Researcher: An arginine on a target loop offers a positive charge beside a patch of hydrophobic side chains. The target is a DUF952 domain-containing protein from Verticillium longisporum, and the binder is a 75-residue helical minibinder.

Target sequence: MSIADIPSPLPTYLYKIIPSAPPATLPQEWPLSDLDRKDGYIHLSTARQAPVTAGLFFKEHQSLWVLKLRLASFAAGNLRWEAAGSDVYPHLYGQNFGAAEIVDARELRRGEAQVWGMALEGEVWLE

Starting binder: QSLEEQLEQLMNQYMELDNQRYNLRRKLKQYRQAKEDKKAAKVQKQLDQVREQIIAVDAQIDPVMALIAAEEASQ

How do they meet?

Modeller: That arginine is the target's R48. The binder's first helix runs past it and covers target V52, G55 and L56. The second meets target K59, V115 and M118, and both helices reach target E121. All structures here, and all verdicts on whether binding rises, falls or holds, are computed rather than measured. Each candidate edits the best binder so far, the reference.

Researcher: What is the net effect of D18Q, N19Q, Y22W and R25H?

Modeller: A predicted loss in binding. Q19 and W22 still engage target R48, but Q18 gives up the salt bridge to it, and H25 gives up the one to target E121. Weaker charge pairing may contribute, though no edit is isolated.

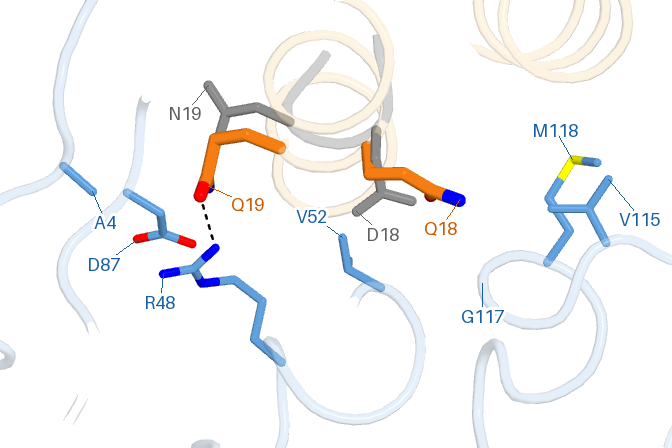
D18Q and N19Q near target R48 and V52, with old side chains gray, new ones orange and target residues blue. The close-ups each come from a single predicted structure, whose polar contacts are dashed; the text follows the consensus of the predictions, so the two can differ.

Researcher: With M15Q, D18G, D58Q and I61W, is binding stronger or weaker?

Modeller: Much weaker, by prediction, with no reliable placement of the binder. In the reference, M15 lies against target L56 and Y89, D18 pairs with target R48, and D58 and I61 meet target K59. Removing two acids and putting a flexible glycine in a helix could both hurt.

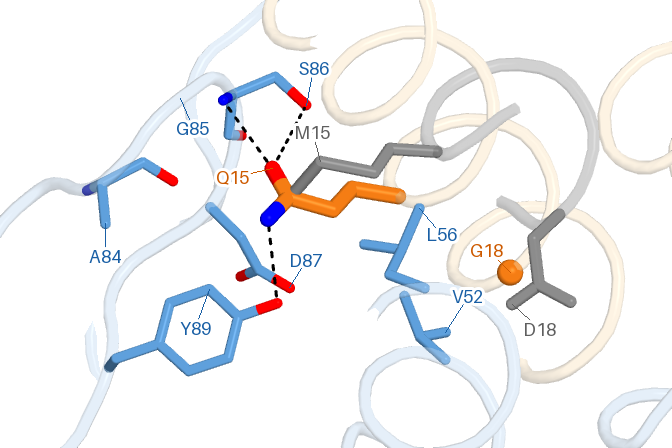
M15Q and D18G near target V52, L56 and Y89.

Researcher: Do M11Q, D18E, Y22I and I55L cost us anything?

Modeller: No, predicted binding improves, and this becomes the reference. Yet Q11 keeps target L56 while losing F57, E18 keeps target V52 without the R48 salt bridge, and L55 only grazes target V115 and M118. I22 still rests on target R48. The gain may come from elsewhere: binder R21 now hydrogen-bonds to the target's G117 backbone and escapes the like charge of R48, while binder I54 reaches target M118.

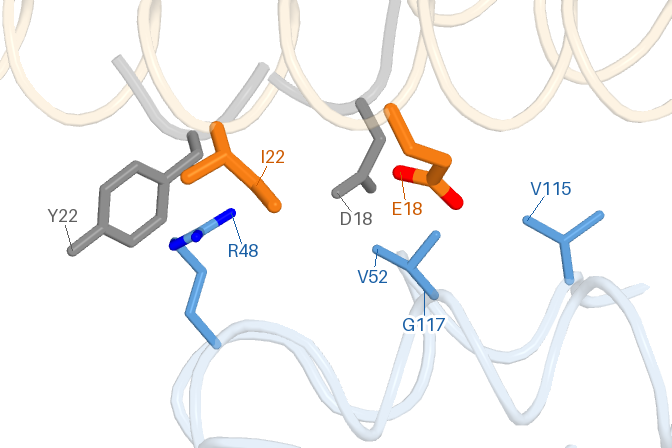
D18E and Y22I near target R48 and V52.

Researcher: Is the candidate with E18D, N19V and R26V worse than the reference?

Modeller: Yes, far worse in the prediction. D18 still touches target V52, but V19 cannot make N19's hydrogen bond to target S86. Binder Y14 loses target G55, and R21 loses its backbone bond. Removing R26's charge from beside target R48 does not compensate, and the added valines are poor helix formers.

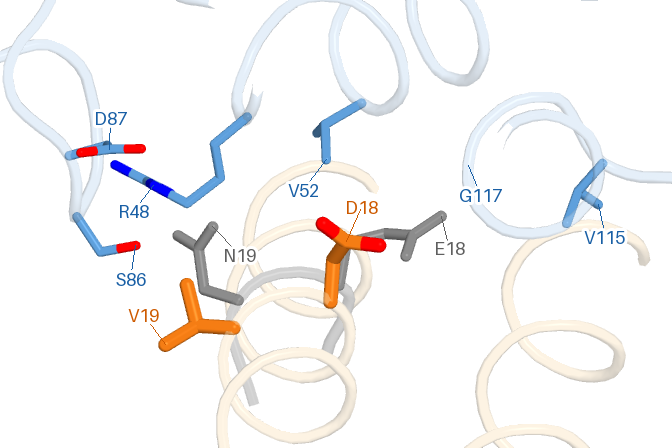
E18D and N19V near target R48, V52 and S86.

Researcher: Do S2T and N23D bring about stronger binding?

Modeller: Yes, stronger binding is predicted, and both are carried forward. Neither position has a steady target contact before or after, so contacts don't explain it. An acid at 23 might suit the positive charge around target R48, but that is conjecture.

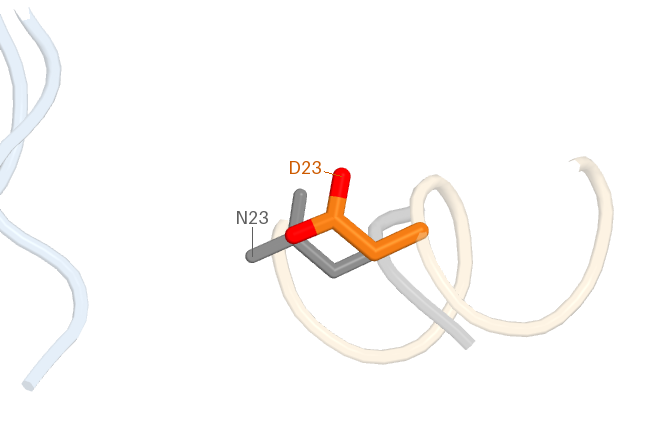
N23D, with no target residue close enough to be drawn.

Researcher: What do E18W, N19D, R21M and D62A do to binding overall?

Modeller: They bring a large predicted loss, and the binding mode is uncertain. In this reference, E18 touches target V52, N19 hydrogen-bonds to target R48, and D62 pairs with target K59. R21 grips the target's G117 backbone and E121, polar bonds that methionine cannot reproduce.

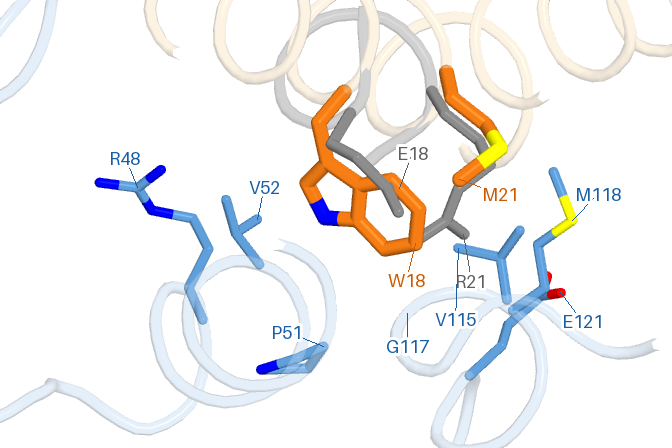
E18W and R21M near target V52, G117, M118 and E121.

Researcher: Stronger or weaker with E18D, I22Y, L55A and D58N?

Modeller: Far weaker, as modelled, with no dependable complex. Alanine offers less than L55 to cover target M118, and asparagine lacks the charge D58 presents to target K59. Either could matter, as could the changes facing target V52 and R48.

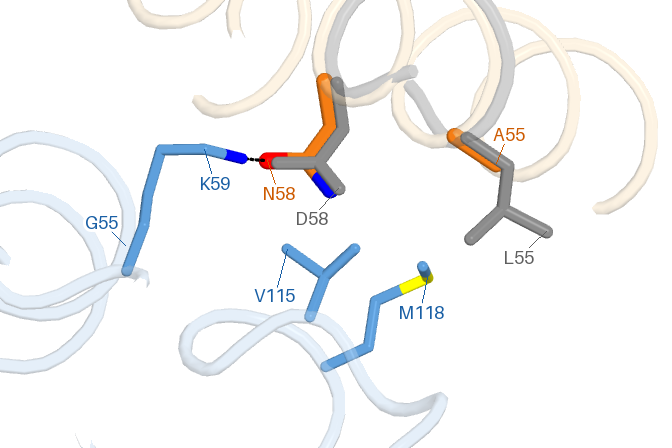
D58N and L55A near target K59, V115 and M118.

Researcher: Is there a cost to Y14Q with E18D?

Modeller: Yes, a heavy predicted cost. Y14 lies over target G55 and L56, whereas glutamine merely brushes them. Glycine leaves the target backbone exposed, which plausibly suits a broad ring. D18 retains target V52, and binder Q11 gains a hydrogen bond to the target's L56 backbone, without rescuing the candidate.

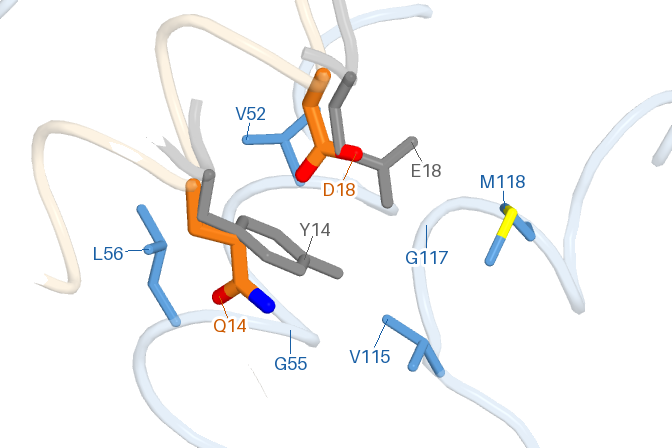
Y14Q and E18D near target V52, G55 and L56.

Researcher: Do Y14R and R51Y make a worse binder?

Modeller: Yes, predicted binding is much worse, and no convincing arrangement emerges. Arginine brings a charge to the position facing target G55 and L56. Tyrosine removes one where binder R51 leans on target M118 and pairs with E121. Both look like chemical mismatches.

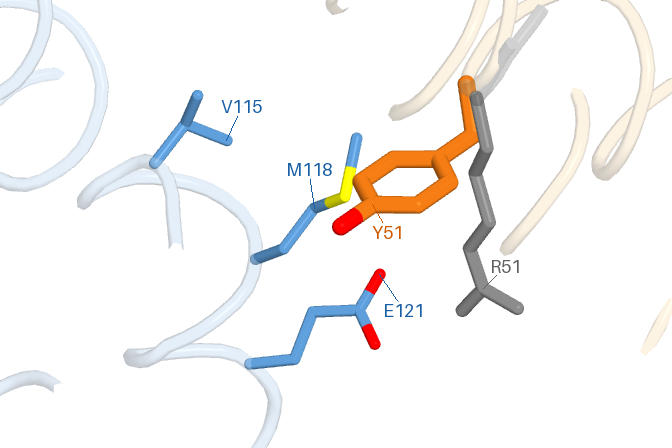
R51Y near target V115, M118 and E121, with the candidate laid onto the earlier design's pose.

Researcher: Does binding strengthen with M15E, E16D and R21P?

Modeller: No, it is predicted to weaken. E15 trades target L56 for V52 and hydrogen bonds to target S86 and Y89, but sits near the like charge of target D87. D16, like E16, only skims target S86. P21 loses all of the arginine's steady contacts, and proline tends to disrupt helices.

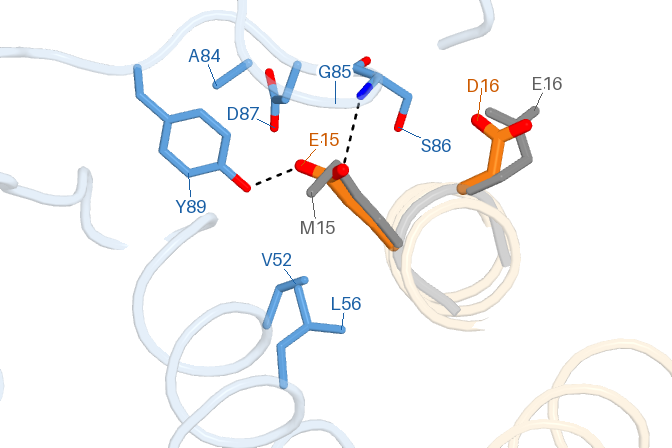
M15E and E16D near target S86, D87 and Y89.

Researcher: What is the net result of N12T and D58Y?

Modeller: A large drop in predicted binding. T12 loses only a faint touch on target G85. Y58 keeps target V115 and hydrogen-bonds to the target's G55 backbone, but forfeits the salt bridge to K59, which binder M65 also leaves. I infer that this lysine prefers an acid to extra bulk.

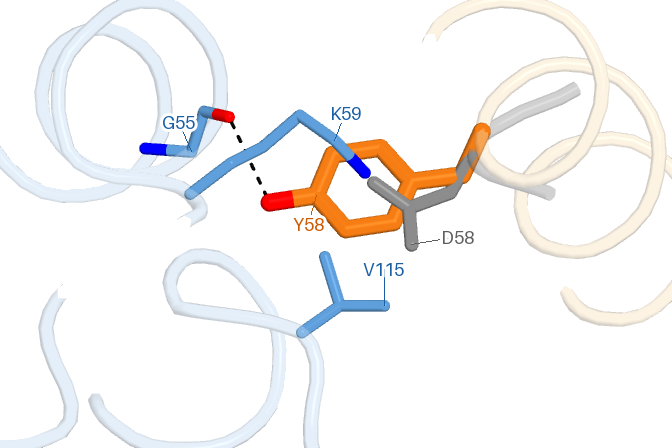
D58Y near target G55, K59 and V115.

Researcher: Which word fits R21Y, L55E and D58E, stronger or weaker?

Modeller: Weaker, by a wide computed margin, and the binder's position is unresolved. Y21 cannot form the arginine's salt bridge with target E121, and E55 puts a charge where leucine touched hydrophobic target M118. E58 preserves the charge that faced target K59, but its longer reach cannot be judged separately.

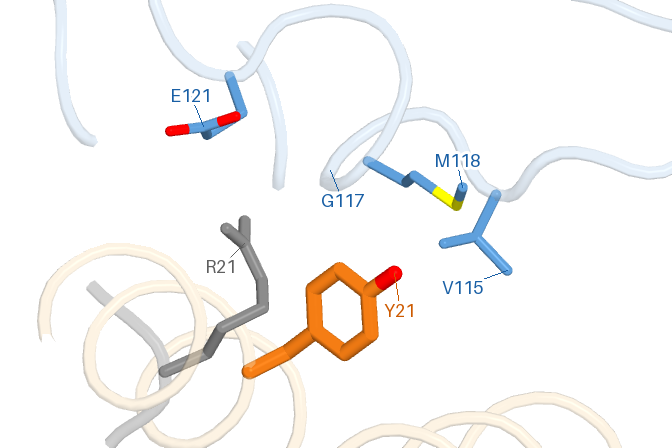
R21Y near target G117, M118 and E121.

Researcher: Do we give anything up with Y14F, N19Q, I54Y and M65Y?

Modeller: Yes, a great deal of predicted binding. F14 still covers target G55 and L56, Q19 still bonds to target R48, and Y54 touches target V115 as well as M118. However, Y65 has little hold on target K59, and binder R21 loses its backbone bond and its packing against target M118 and E121. The larger residue at 54 may displace it.

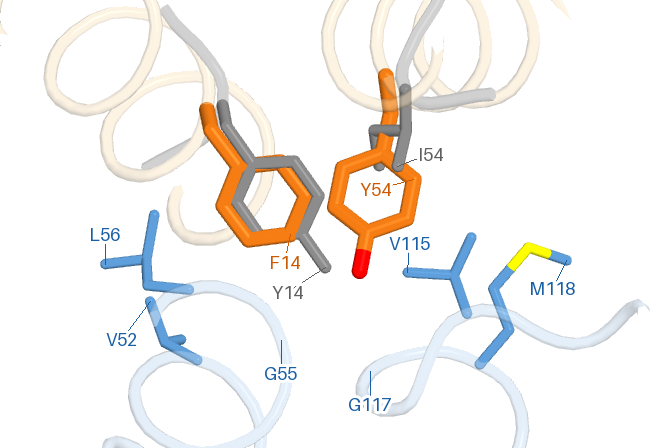
Y14F and I54Y near target G55, L56, V115 and M118.

Researcher: Are Q11W, E16T, N19E and I54Y worse than the reference?

Modeller: Yes, far worse by prediction, without a trustworthy structure. Large rings replace the side chains touching target L56 and M118, while the other edits alter a light contact with target S86 and the hydrogen-bond partner of target R48. Crowding is possible, but no new contacts are available to confirm it.

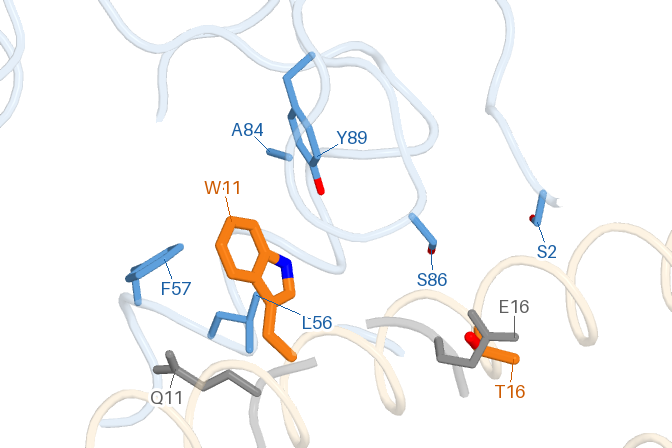
Q11W and E16T near target L56, F57 and S86.

Researcher: Do N19I, I22Y and I54W give stronger binding?

Modeller: No, modelled binding weakens. I19 swaps the hydrogen bond to target R48 for contact with target D87, while Y22 stays against R48. W54 spreads across target V115, G117 and M118, but binder R21 loses packing and binder R51 loses its bridge to target E121. Again, a ring at 54 seems to disturb its neighbours.

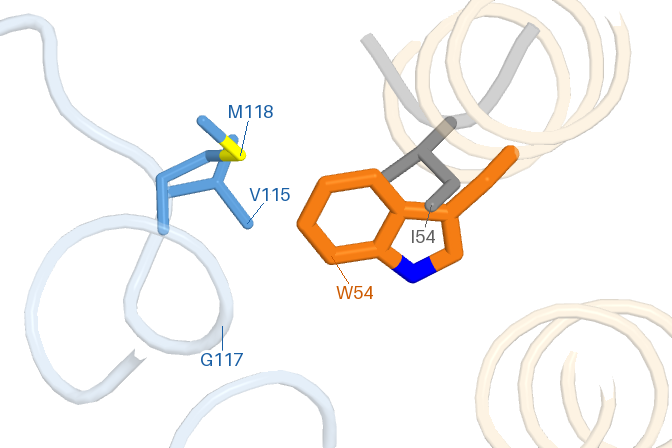
I54W near target V115, G117 and M118.

Researcher: What is the balance for N12S, Y14M, M15Q and E18S?

Modeller: A large predicted net loss. S12 and S18 keep their predecessors' contacts, but M14 loses target G55. Q15 leaves target L56 and hydrogen-bonds to target A84, S86 and Y89. Binder R21's backbone bond and R51's salt bridge also disappear. As with E15, new polar bonds do not appear to make up for what is lost.

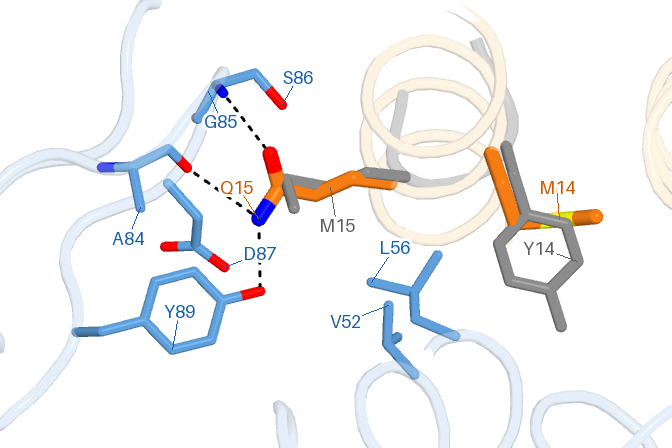
M15Q and Y14M near target L56, A84, S86 and Y89.

Researcher: Is binding stronger or weaker with E16K, R25A and M65E?

Modeller: Stronger in the prediction, making this the reference. K16 still only skims target S86. A25 touches target E121 without the old salt bridge, and E65 has only faint contact with target L56 and K59. Binder R21 shifts its packing from target E121 to G117. Contacts hardly explain the gain, though K16 and E65 might complement the charges of target D87 and K59 from a distance.

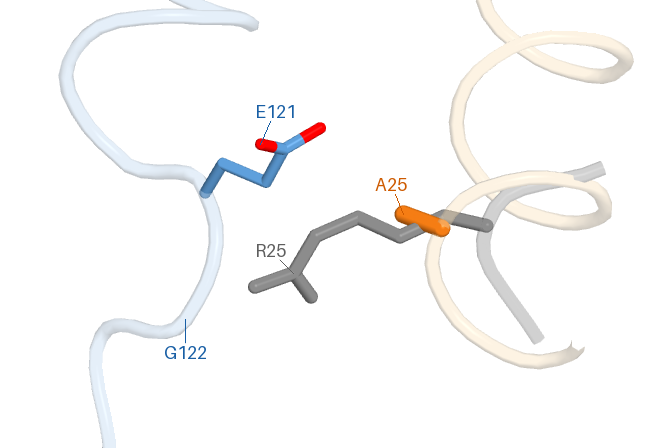
R25A near target E121 and G122.

Researcher: Do A25S, R51K, I54L and D62Q cost any binding?

Modeller: Yes, some predicted binding is lost. S25 adds a hydrogen bond to target E121, K51 keeps its salt bridge there, and both K51 and L54 retain target M118. The clearest loss is at 62, where glutamine cannot form the aspartate's bridge to target K59. That makes it a suspect, without isolating it.

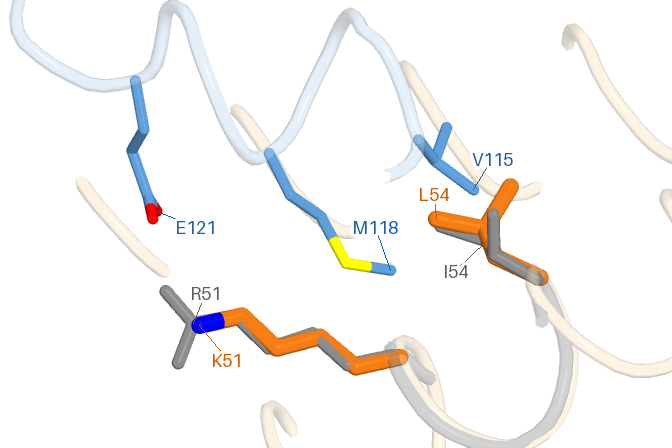
R51K and I54L near target V115, M118 and E121.

Researcher: Is the candidate with I22Y, R32Q, Q49A and R51Y worse?

Modeller: Yes, it is predicted to be worse. Positions 32 and 49 have no steady target contact either way. Y22 rests on target R48, but the salt bridge that binder D23 makes there in the current reference disappears. Y51 touches target M118 without pairing with E121, and binder I54 and L55 both lose M118. Added contacts from binder Y14 and N19 do not compensate.

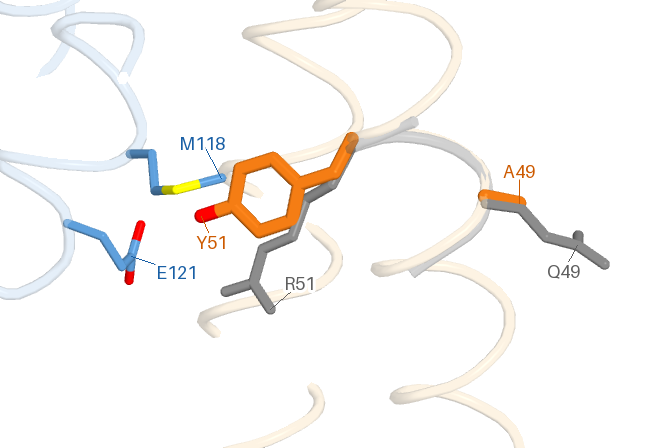
R51Y and Q49A near target M118 and E121.

Researcher: Which design is best overall?

Modeller: The one carrying S2T, M11Q, E16K, D18E, Y22I, N23D, R25A, I55L and M65E. Its modelled interface is confident, and its predicted binding is far better than the starting binder's.

Final binder: QTLEEQLEQLQNQYMKLENQRIDLARKLKQYRQAKEDKKAAKVQKQLDQVREQILAVDAQIDPVEALIAAEEASQ

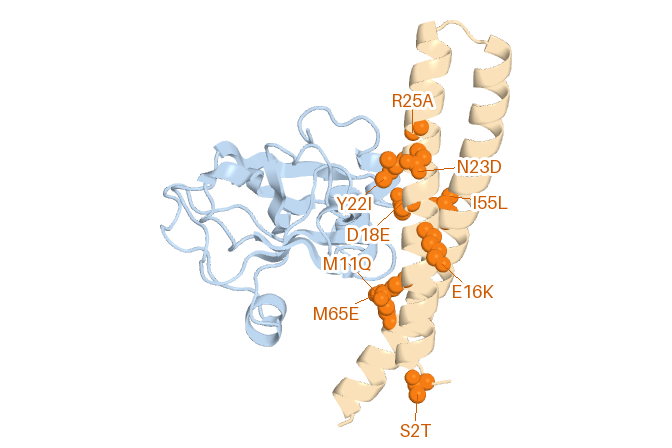
The whole final complex, with the target pale blue, the binder pale orange and side chains that differ from the start as orange spheres.

Researcher: What does this target want from a binder?

Modeller: Every candidate combines edits, so these preferences are inferences. On the first helix, the predictions favor tyrosine at 14 over target G55 and L56, methionine at 15 against target L56 and Y89, and glutamate at 18 beside target V52. They favor arginine at 21 for the target's G117 backbone and E121, with isoleucine at 22 and an acid at 23 facing target R48. A salt bridge from 25 appears dispensable.

On the second helix, they favor arginine at 51 for target E121, aliphatic side chains at 54 and 55 against target M118, and aspartates at 58 and 62, alongside I61, for target K59. They disfavor rings at 51 and 54, polar replacements at 14 and 15, glycine or proline within the first helix, and neutralizing the acids around target K59, even when new contacts appear in exchange.